Designing an antibody Fv against sporulation protein YqfC

The site on Hydrogenibacillus sporulation protein YqfC poses a mixed chemical problem: its strands present nonpolar side chains, charged groups and exposed backbone close together. A binder has to cover the nonpolar surface while finding partners for the polar groups it buries.

Target: MRRLRRWFEAGVRVAELPPDVVLDVPRVTAIGTVHLYLENHRGLEAFSATEIRFRTATGRLAVRGEELVLRALDPSEALVEGRIRSVDWDRSE

Starting Fv: VH: EVQLQQSGPELVKPGASVKISCKTSGYTFTDYYMYWVKQSLGKSLEWIGGNYPRIGFTTYKQFFKGKATLTVDKSSSTAYMELRSLTSEDSAVYYCARGGYGPKNAMDFWGQGTSVTVSS VL: DIVMTQSQKFMSTSVGDRVSVTCKSSQNVNNYLAWYQQKPGQSPKALIYSASNRASGVPDHFTGSGSGTDFTLTISNVQSADLAEYFCQQSSISPDTFGGGTKLEIK

In silico complex, binder last:
Amino acid sequence: MRRLRRWFEAGVRVAELPPDVVLDVPRVTAIGTVHLYLENHRGLEAFSATEIRFRTATGRLAVRGEELVLRALDPSEALVEGRIRSVDWDRSE
Amino acid sequence: EVQLQQSGPELVKPGASVKISCKTSGYTFTDYYMYWVKQSLGKSLEWIGGNYPRIGFTTYKQFFKGKATLTVDKSSSTAYMELRSLTSEDSAVYYCARGGYGPKNAMDFWGQGTSVTVSS
Amino acid sequence: DIVMTQSQKFMSTSVGDRVSVTCKSSQNVNNYLAWYQQKPGQSPKALIYSASNRASGVPDHFTGSGSGTDFTLTISNVQSADLAEYFCQQSSISPDTFGGGTKLEIK
Repeated sequence: MRRLRRWFEAGVRVAELPPDVVLDVPRVTAIGTVHLYLENHRGLEAFSATEIRFRTATGRLAVRGEELVLRALDPSEALVEGRIRSVDWDRSE
Repeated sequence: EVQLQQSGPELVKPGASVKISCKTSGYTFTDYYMYWVKQSLGKSLEWIGGNYPRIGFTTYKQFFKGKATLTVDKSSSTAYMELRSLTSEDSAVYYCARGGYGPKNAMDFWGQGTSVTVSS
Repeated sequence: DIVMTQSQKFMSTSVGDRVSVTCKSSQNVNNYLAWYQQKPGQSPKALIYSASNRASGVPDHFTGSGSGTDFTLTISNVQSADLAEYFCQQSSISPDTFGGGTKLEIK
């Protein structure tokens, strides 16, 4: 859980780090097909029972499925629950 | 039979902390969300936050971050809420309540409530 | 946060009447709407989940309806035991939020 600190302690330059470590990019953790934990979102853009869309540093992130709810919604974190079918990365460029 | 048994009333001074327990029985503790709800006199119900013990997740309404700490002890099927730095605004009845998955379940079982009174 | 509005704070009725308690959300919550009954001195009790489904052990004279933003709890053939406060609650988008409550008085 201290990979970022270890890399900086070793003198690793920013260009040598994985993008998700250097940039404030979204991080998705799926727990089965029922829960999806999202880190580093920049706000809720749209919500329905079949689609939840977030703004991120790298574009839009959409969670699609059925019976979707937001069990947690913080400024940069969220927990989606439901029958999750897909996670789609909709980059603006 | 599903039961949620809360700890007894608390009368405390401003600045103190309290820890409320919610001991559960009659169901599998890790299969449900555990929520905490505040009800001040003459006011509606206010959601504080919750735990989902199966996945180790805890969430808070933003206002209660730094005020409340929600924990669980799976071995005793008990949920806890600690309230810190108490003021008169924290005087209320506090409930634990069980919640299920998805839209199918409300908070279907509630504790009896714990009265917290903060007096100067 | 989603604001849940119960525009009627108090309602007065007679045994045998039909009463409708309304609840509006500030945005679409689909059918992720629950109703609770709180009798004086007691904890809240779930009546309705998913807008229209009765919780276990709830009498069939309680009926929930609506979706999206407009919801109604209907109490048909009101009984003296229905003296209580009724709250709606959304669970679509965290934080969960409750309506301000509707107190039902029985004449």

All structures and outcomes here are computed, not measured, so real binding may differ. Numbering is sequential along each chain. Binder residues are labelled heavy or light, and all others are the target's. The parent is the best design so far.

At the start, light Ser92 and Ser94 form backbone hydrogen bonds with target Leu70, while heavy Tyr33 hydrogen-bonds to target His35 and Glu81 and rests against target Arg71.

1. Which binds more strongly, heavy Y52K + light S94R or the parent? Prediction: the parent, by far. In the parent, heavy Tyr52 touches target His35, and light Ser94 bonds to the backbone of target Leu70 and Arg71. The variant cannot be placed reliably, so neither mutation can be singled out.

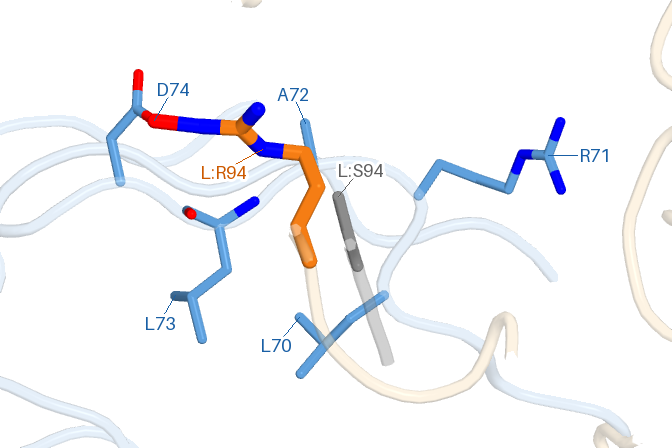
Light S94R, with the old side chain gray, the new one orange, and target Leu70 through Asp74 blue. In every panel, a dashed line is a polar contact in that particular model; the text follows the consensus of the predictions, so the two can differ.

2. What does heavy Y33E + light S94L do to binding? Prediction: impairs it severely. No dependable pose emerges. Glutamate may be repelled by target Glu81, a hydrogen-bond partner of heavy Tyr33, and leucine may crowd the strand that light Ser94 meets.

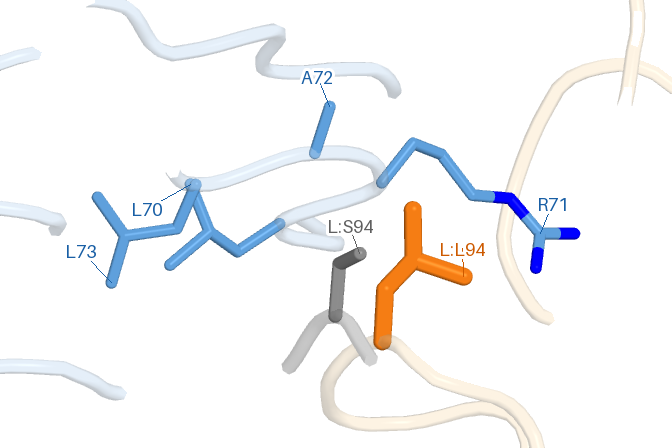
Light S94L beside target Leu70, Arg71, Ala72 and Leu73.

3. Is binding increased, decreased or unchanged by heavy Y33W + light S94L? Prediction: greatly decreased. Even with an aromatic ring at heavy 33, the pose is uncertain. Every variant so far enlarges light Ser94, suggesting little room there, though none changes it alone.

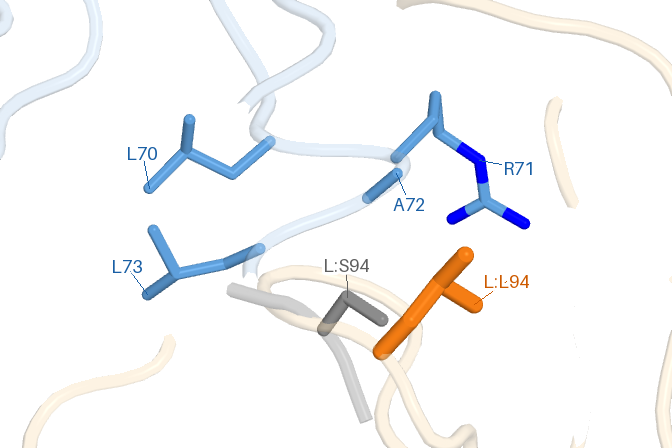
Light S94L with the target stretch from Leu70 to Leu73.

4. Is the binder weaker or stronger with light S92A? Prediction: much stronger, and this becomes the parent. Like serine, alanine touches target Phe47 and pairs with the backbone of Leu70. Nearby, light Tyr32 gains contact with target Phe47, and light Ile93 with target Leu44. Removing a hydroxyl probably suits this nonpolar patch.

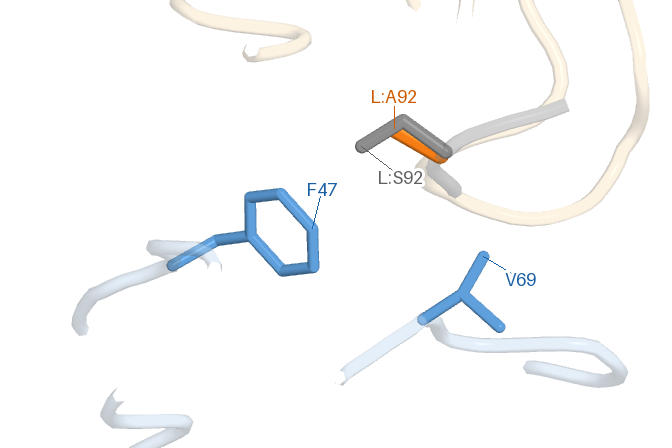
Light S92A beside target Phe47 and Val69.

5. How does heavy F57T + light S91F affect affinity? Prediction: affinity decreases. Heavy Phe57 covers target Tyr37, Ala72 and Leu79, whereas threonine holds no lasting contact. Light 91 only grazes target Val69 and Arg71 either way, so losing the heavy-chain ring is the likelier cause.

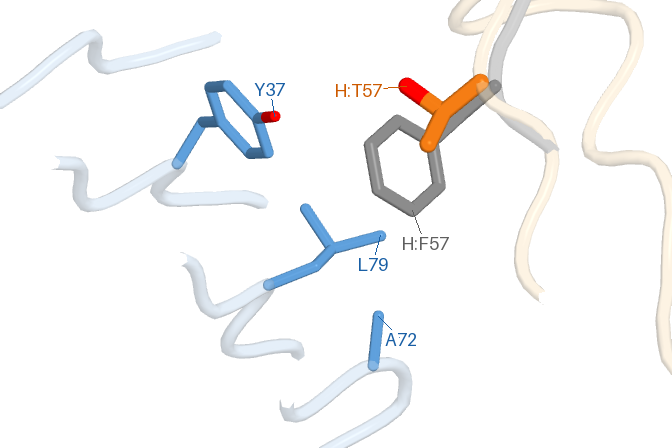
Heavy F57T with target Tyr37, Ala72 and Leu79.

6. Which binds more strongly, heavy Y101W + light A92I or the parent? Prediction: the parent, by a wide margin. Heavy 101 still meets target Val34 and Glu81, and light 92 keeps its partners. However, the light Tyr32 and Ile93 contacts gained in variant 4 disappear, hinting that isoleucine crowds its neighbors.

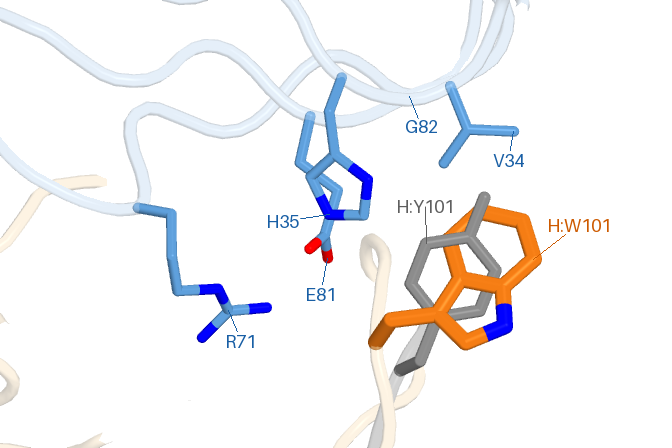
Heavy Y101W among target Val34, His35, Arg71, Glu81 and Gly82.

7. What does light S91Y do to binding? Prediction: no clear effect, so the parent stays. Tyrosine, like serine, merely brushes target Val69 and Arg71, although heavy Asn105 now touches that arginine. The ring seems tolerated without adding much.

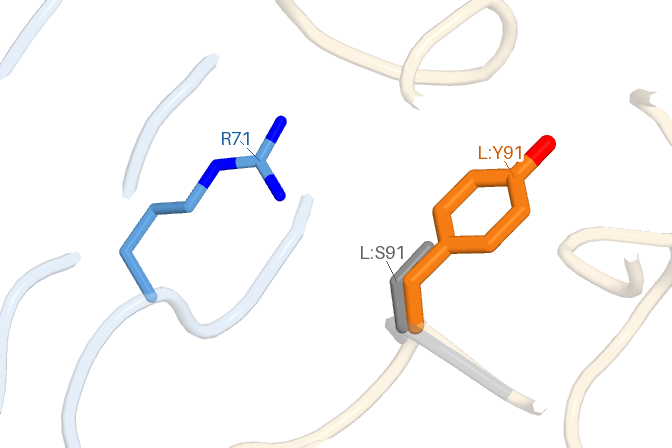
Light S91Y near target Arg71.

8. Is binding increased, decreased or unchanged by heavy N105R? Prediction: essentially unchanged, and the mutation is set aside. Asparagine has no stable contact. Arginine forms a salt bridge with target Glu81, bonds to the Glu67 backbone and lies against Val69 and Arg71. Repulsion from target Arg71 may offset these gains.

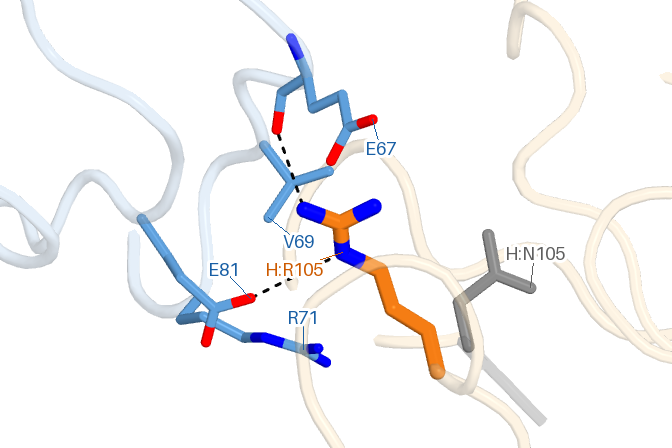
Heavy N105R with target Glu67, Val69, Arg71 and Glu81.

9. Is the binder weaker or stronger with heavy Y52Q + heavy F57L? Prediction: much weaker. Heavy 52 has no persistent contact in parent or variant. Heavy Leu57 retains target Leu79 but loses Tyr37 and Ala72, again suggesting that this surface prefers a broad ring.

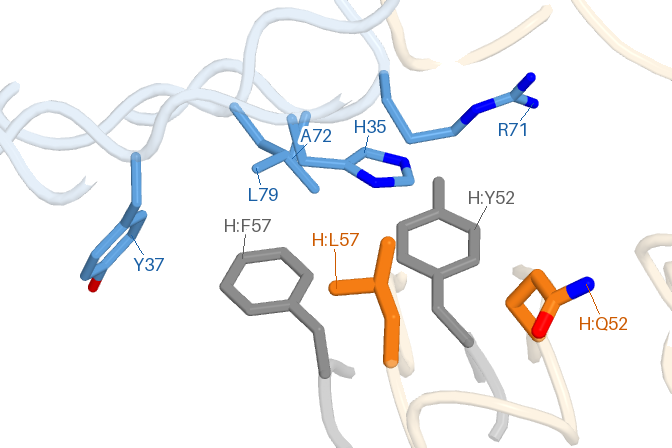
Heavy F57L and Y52Q with target His35, Tyr37, Arg71, Ala72 and Leu79.

10. How does heavy I55N + heavy Y101K affect affinity? Prediction: affinity falls sharply. Heavy 55 leaves target Ile31 and only skims Trp7 and Ala10, while heavy 101 loses target Val34 and Glu81. Heavy Tyr33 also loses its bond to target His35. Either polar replacement could be costing useful packing.

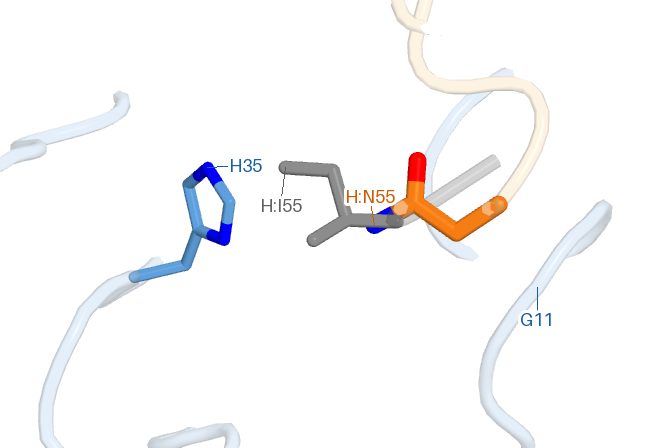
Heavy I55N near target Gly11 and His35, with the old binder laid onto the new pose.

11. Which binds more strongly, light I93V or the parent? Prediction: the parent. Isoleucine spans target Leu44, Phe47 and Leu70, while valine reaches only the last two. One carbon shorter, it probably fills this hydrophobic patch less completely.

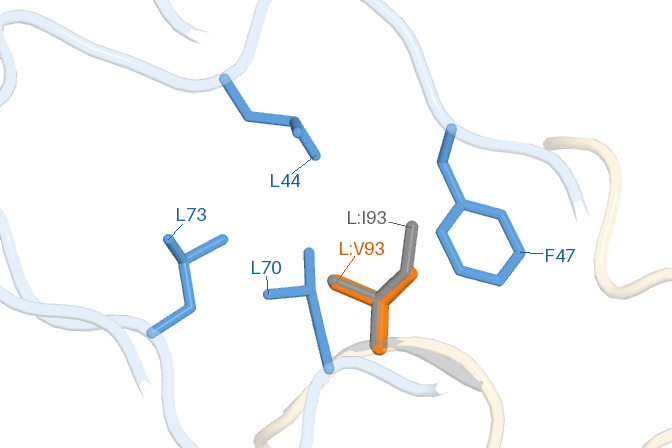
Light I93V among target Leu44, Phe47, Leu70 and Leu73.

12. What does heavy G100D do to binding? Prediction: little or nothing, and glycine stays. A faint contact with target Arg71 becomes a backbone hydrogen bond, and heavy Asn105 also bonds to that arginine. The new carboxylate forms no salt bridge, which may explain the lack of gain.

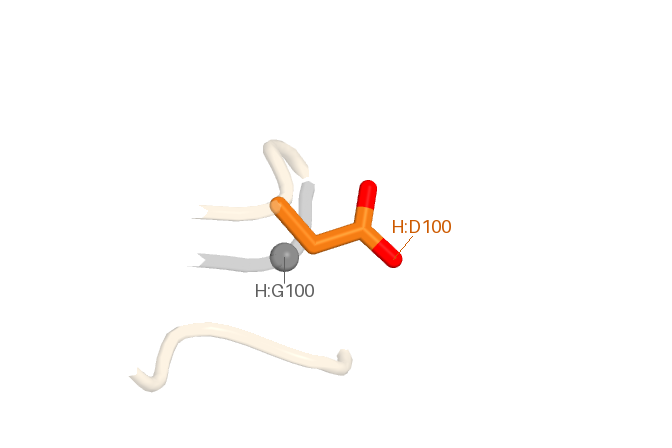
Heavy G100D, with no target residue close enough to draw.

13. Is binding increased, decreased or unchanged by heavy I55D? Prediction: greatly decreased. The parent's isoleucine rests on target Ile31, and the variant has no trustworthy pose. A charge is probably costly to bury against this nonpolar residue.

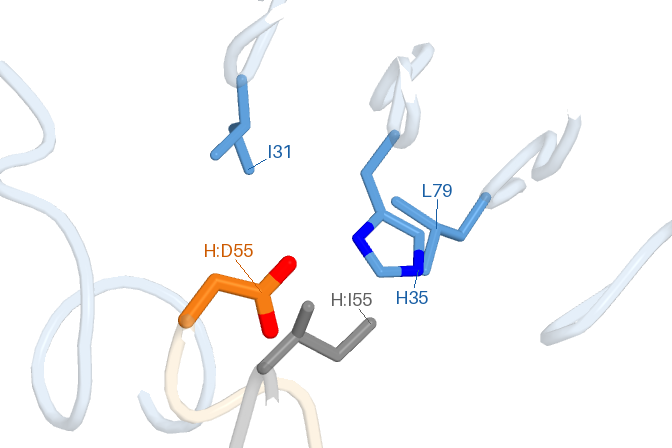
Heavy I55D with target Ile31, His35 and Leu79.

14. Is the binder weaker or stronger with heavy G99D + light N30Q? Prediction: stronger, and both mutations enter the parent. Heavy Asp99 forms a salt bridge with target Arg71, where glycine has no regular contact. Light Asn30 touches target Ala49, but the longer glutamine also reaches Phe47 and Ser48 and bonds to the Ala49 backbone. Either mutation, or both, may be responsible.

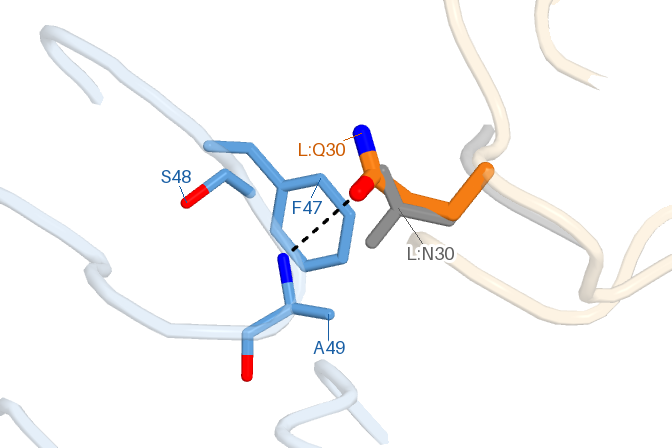
Light N30Q beside target Phe47, Ser48 and Ala49.

15. How does light Q30N + light A92V affect affinity? Prediction: affinity drops steeply. Light Asn30 scarcely reaches the target and loses the Ala49 bond. Light Val92 keeps alanine's contacts, but light Tyr32 loses target Phe47 and Leu68. Shorter reach and crowding by valine may both contribute.

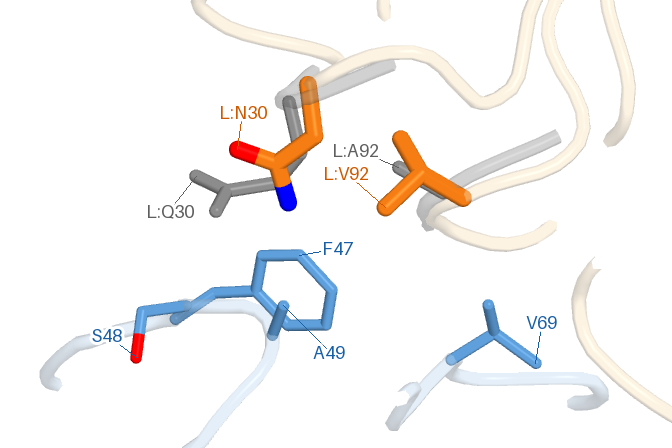
Light A92V and Q30N with target Phe47, Ser48, Ala49 and Val69.

16. Which binds more strongly, heavy Y101F or the parent? Prediction: they look equivalent, so tyrosine stays. In this parent it only grazes target Arg71 and Glu81. Phenylalanine settles against target His35 and Glu81, while light Ile93 loses target Leu44. The hydroxyl appears dispensable.

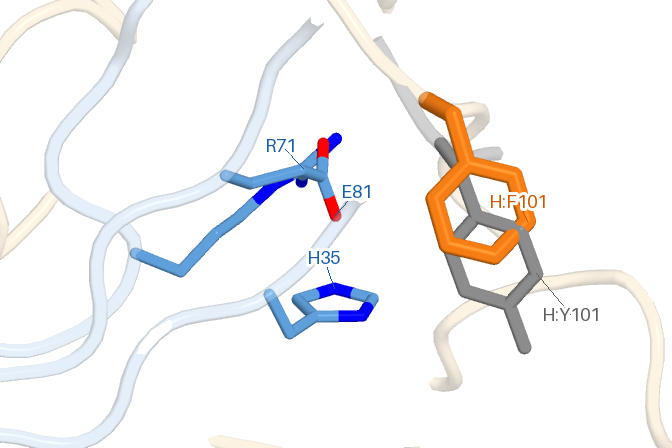
Heavy Y101F near target His35, Arg71 and Glu81.

17. What does heavy D99S + light A92Y do to binding? Prediction: impairs it greatly. Heavy Ser99 gives up the salt bridge to target Arg71. Light Tyr92 keeps alanine's contacts and bonds to the target Ala49 backbone, but light Gln30 loses its own bond there. Lost charge pairing and added bulk are both plausible causes.

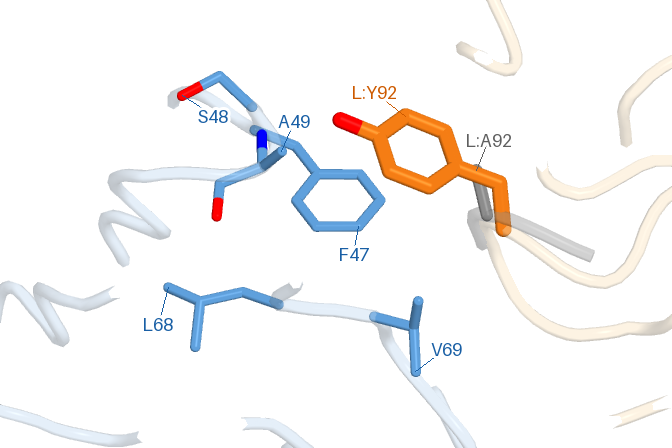
Light A92Y among target Phe47, Ser48, Ala49, Leu68 and Val69.

18. Is binding increased, decreased or unchanged by heavy G102I + heavy N105R? Prediction: increased, and both are kept. Heavy Ile102 trades glycine's backbone bonds to target Arg71 and Glu81 for packing against Gly82 and Arg83. Heavy Arg105, unlike asparagine, lies against target Arg71 despite their like charges. Its neutral result in variant 8 points toward isoleucine, but that parent lacks heavy Asp99, so the credit remains uncertain.

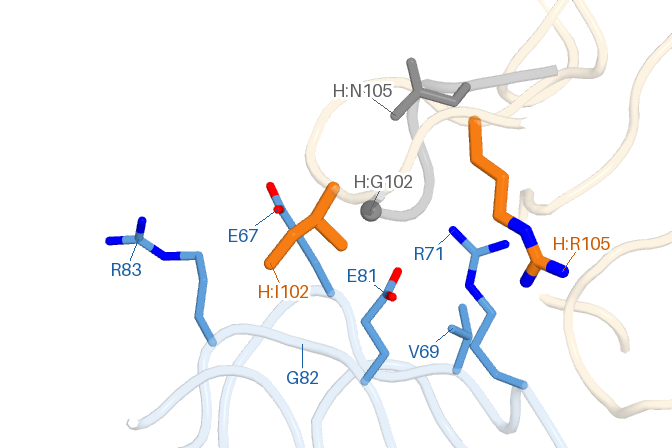
Heavy G102I and N105R with target Glu67, Val69, Arg71, Glu81, Gly82 and Arg83.

Variant 18 is the best design overall and is predicted to bind far more strongly than the start. It carries heavy G99D + G102I + N105R and light N30Q + S92A.

Final Fv: VH: EVQLQQSGPELVKPGASVKISCKTSGYTFTDYYMYWVKQSLGKSLEWIGGNYPRIGFTTYKQFFKGKATLTVDKSSSTAYMELRSLTSEDSAVYYCARDGYIPKRAMDFWGQGTSVTVSS VL: DIVMTQSQKFMSTSVGDRVSVTCKSSQNVQNYLAWYQQKPGQSPKALIYSASNRASGVPDHFTGSGSGTDFTLTISNVQSADLAEYFCQQSAISPDTFGGGTKLEIK

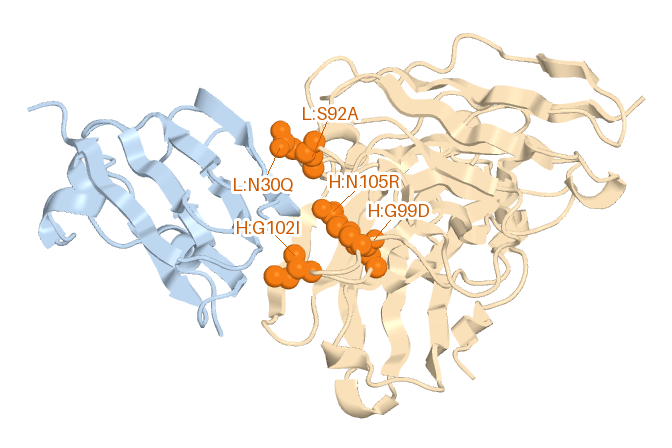
The final complex, with the target pale blue, the binder pale orange, and side chains that differ from the start as orange spheres.

On the light chain, the predictions favor backbone pairing with target Leu70 and closely fitted side chains around target Phe47. The clearest evidence supports alanine over serine at light 92 and isoleucine over valine at light 93. Paired mutations suggest keeping light Ser94 small and using light Gln30 to reach the target Ala49 backbone.

On the heavy chain, they favor nonpolar Ile55 against target Ile31 and an aromatic ring at heavy 57 over target Tyr37, Ala72 and Leu79. Heavy Tyr33, Tyr35 and Asp99 supply polar partners for the cluster of target His35, Arg71 and Glu81. Heavy 101 accepts tyrosine or phenylalanine, and heavy Ile102 and Arg105 are favored as a pair.

The predictions argue against aspartate at heavy 55 and, less directly, against losing the ring at heavy 57 or adding bulk at light 92 or 94. Extra contacts around target Arg71 do not by themselves ensure stronger predicted binding.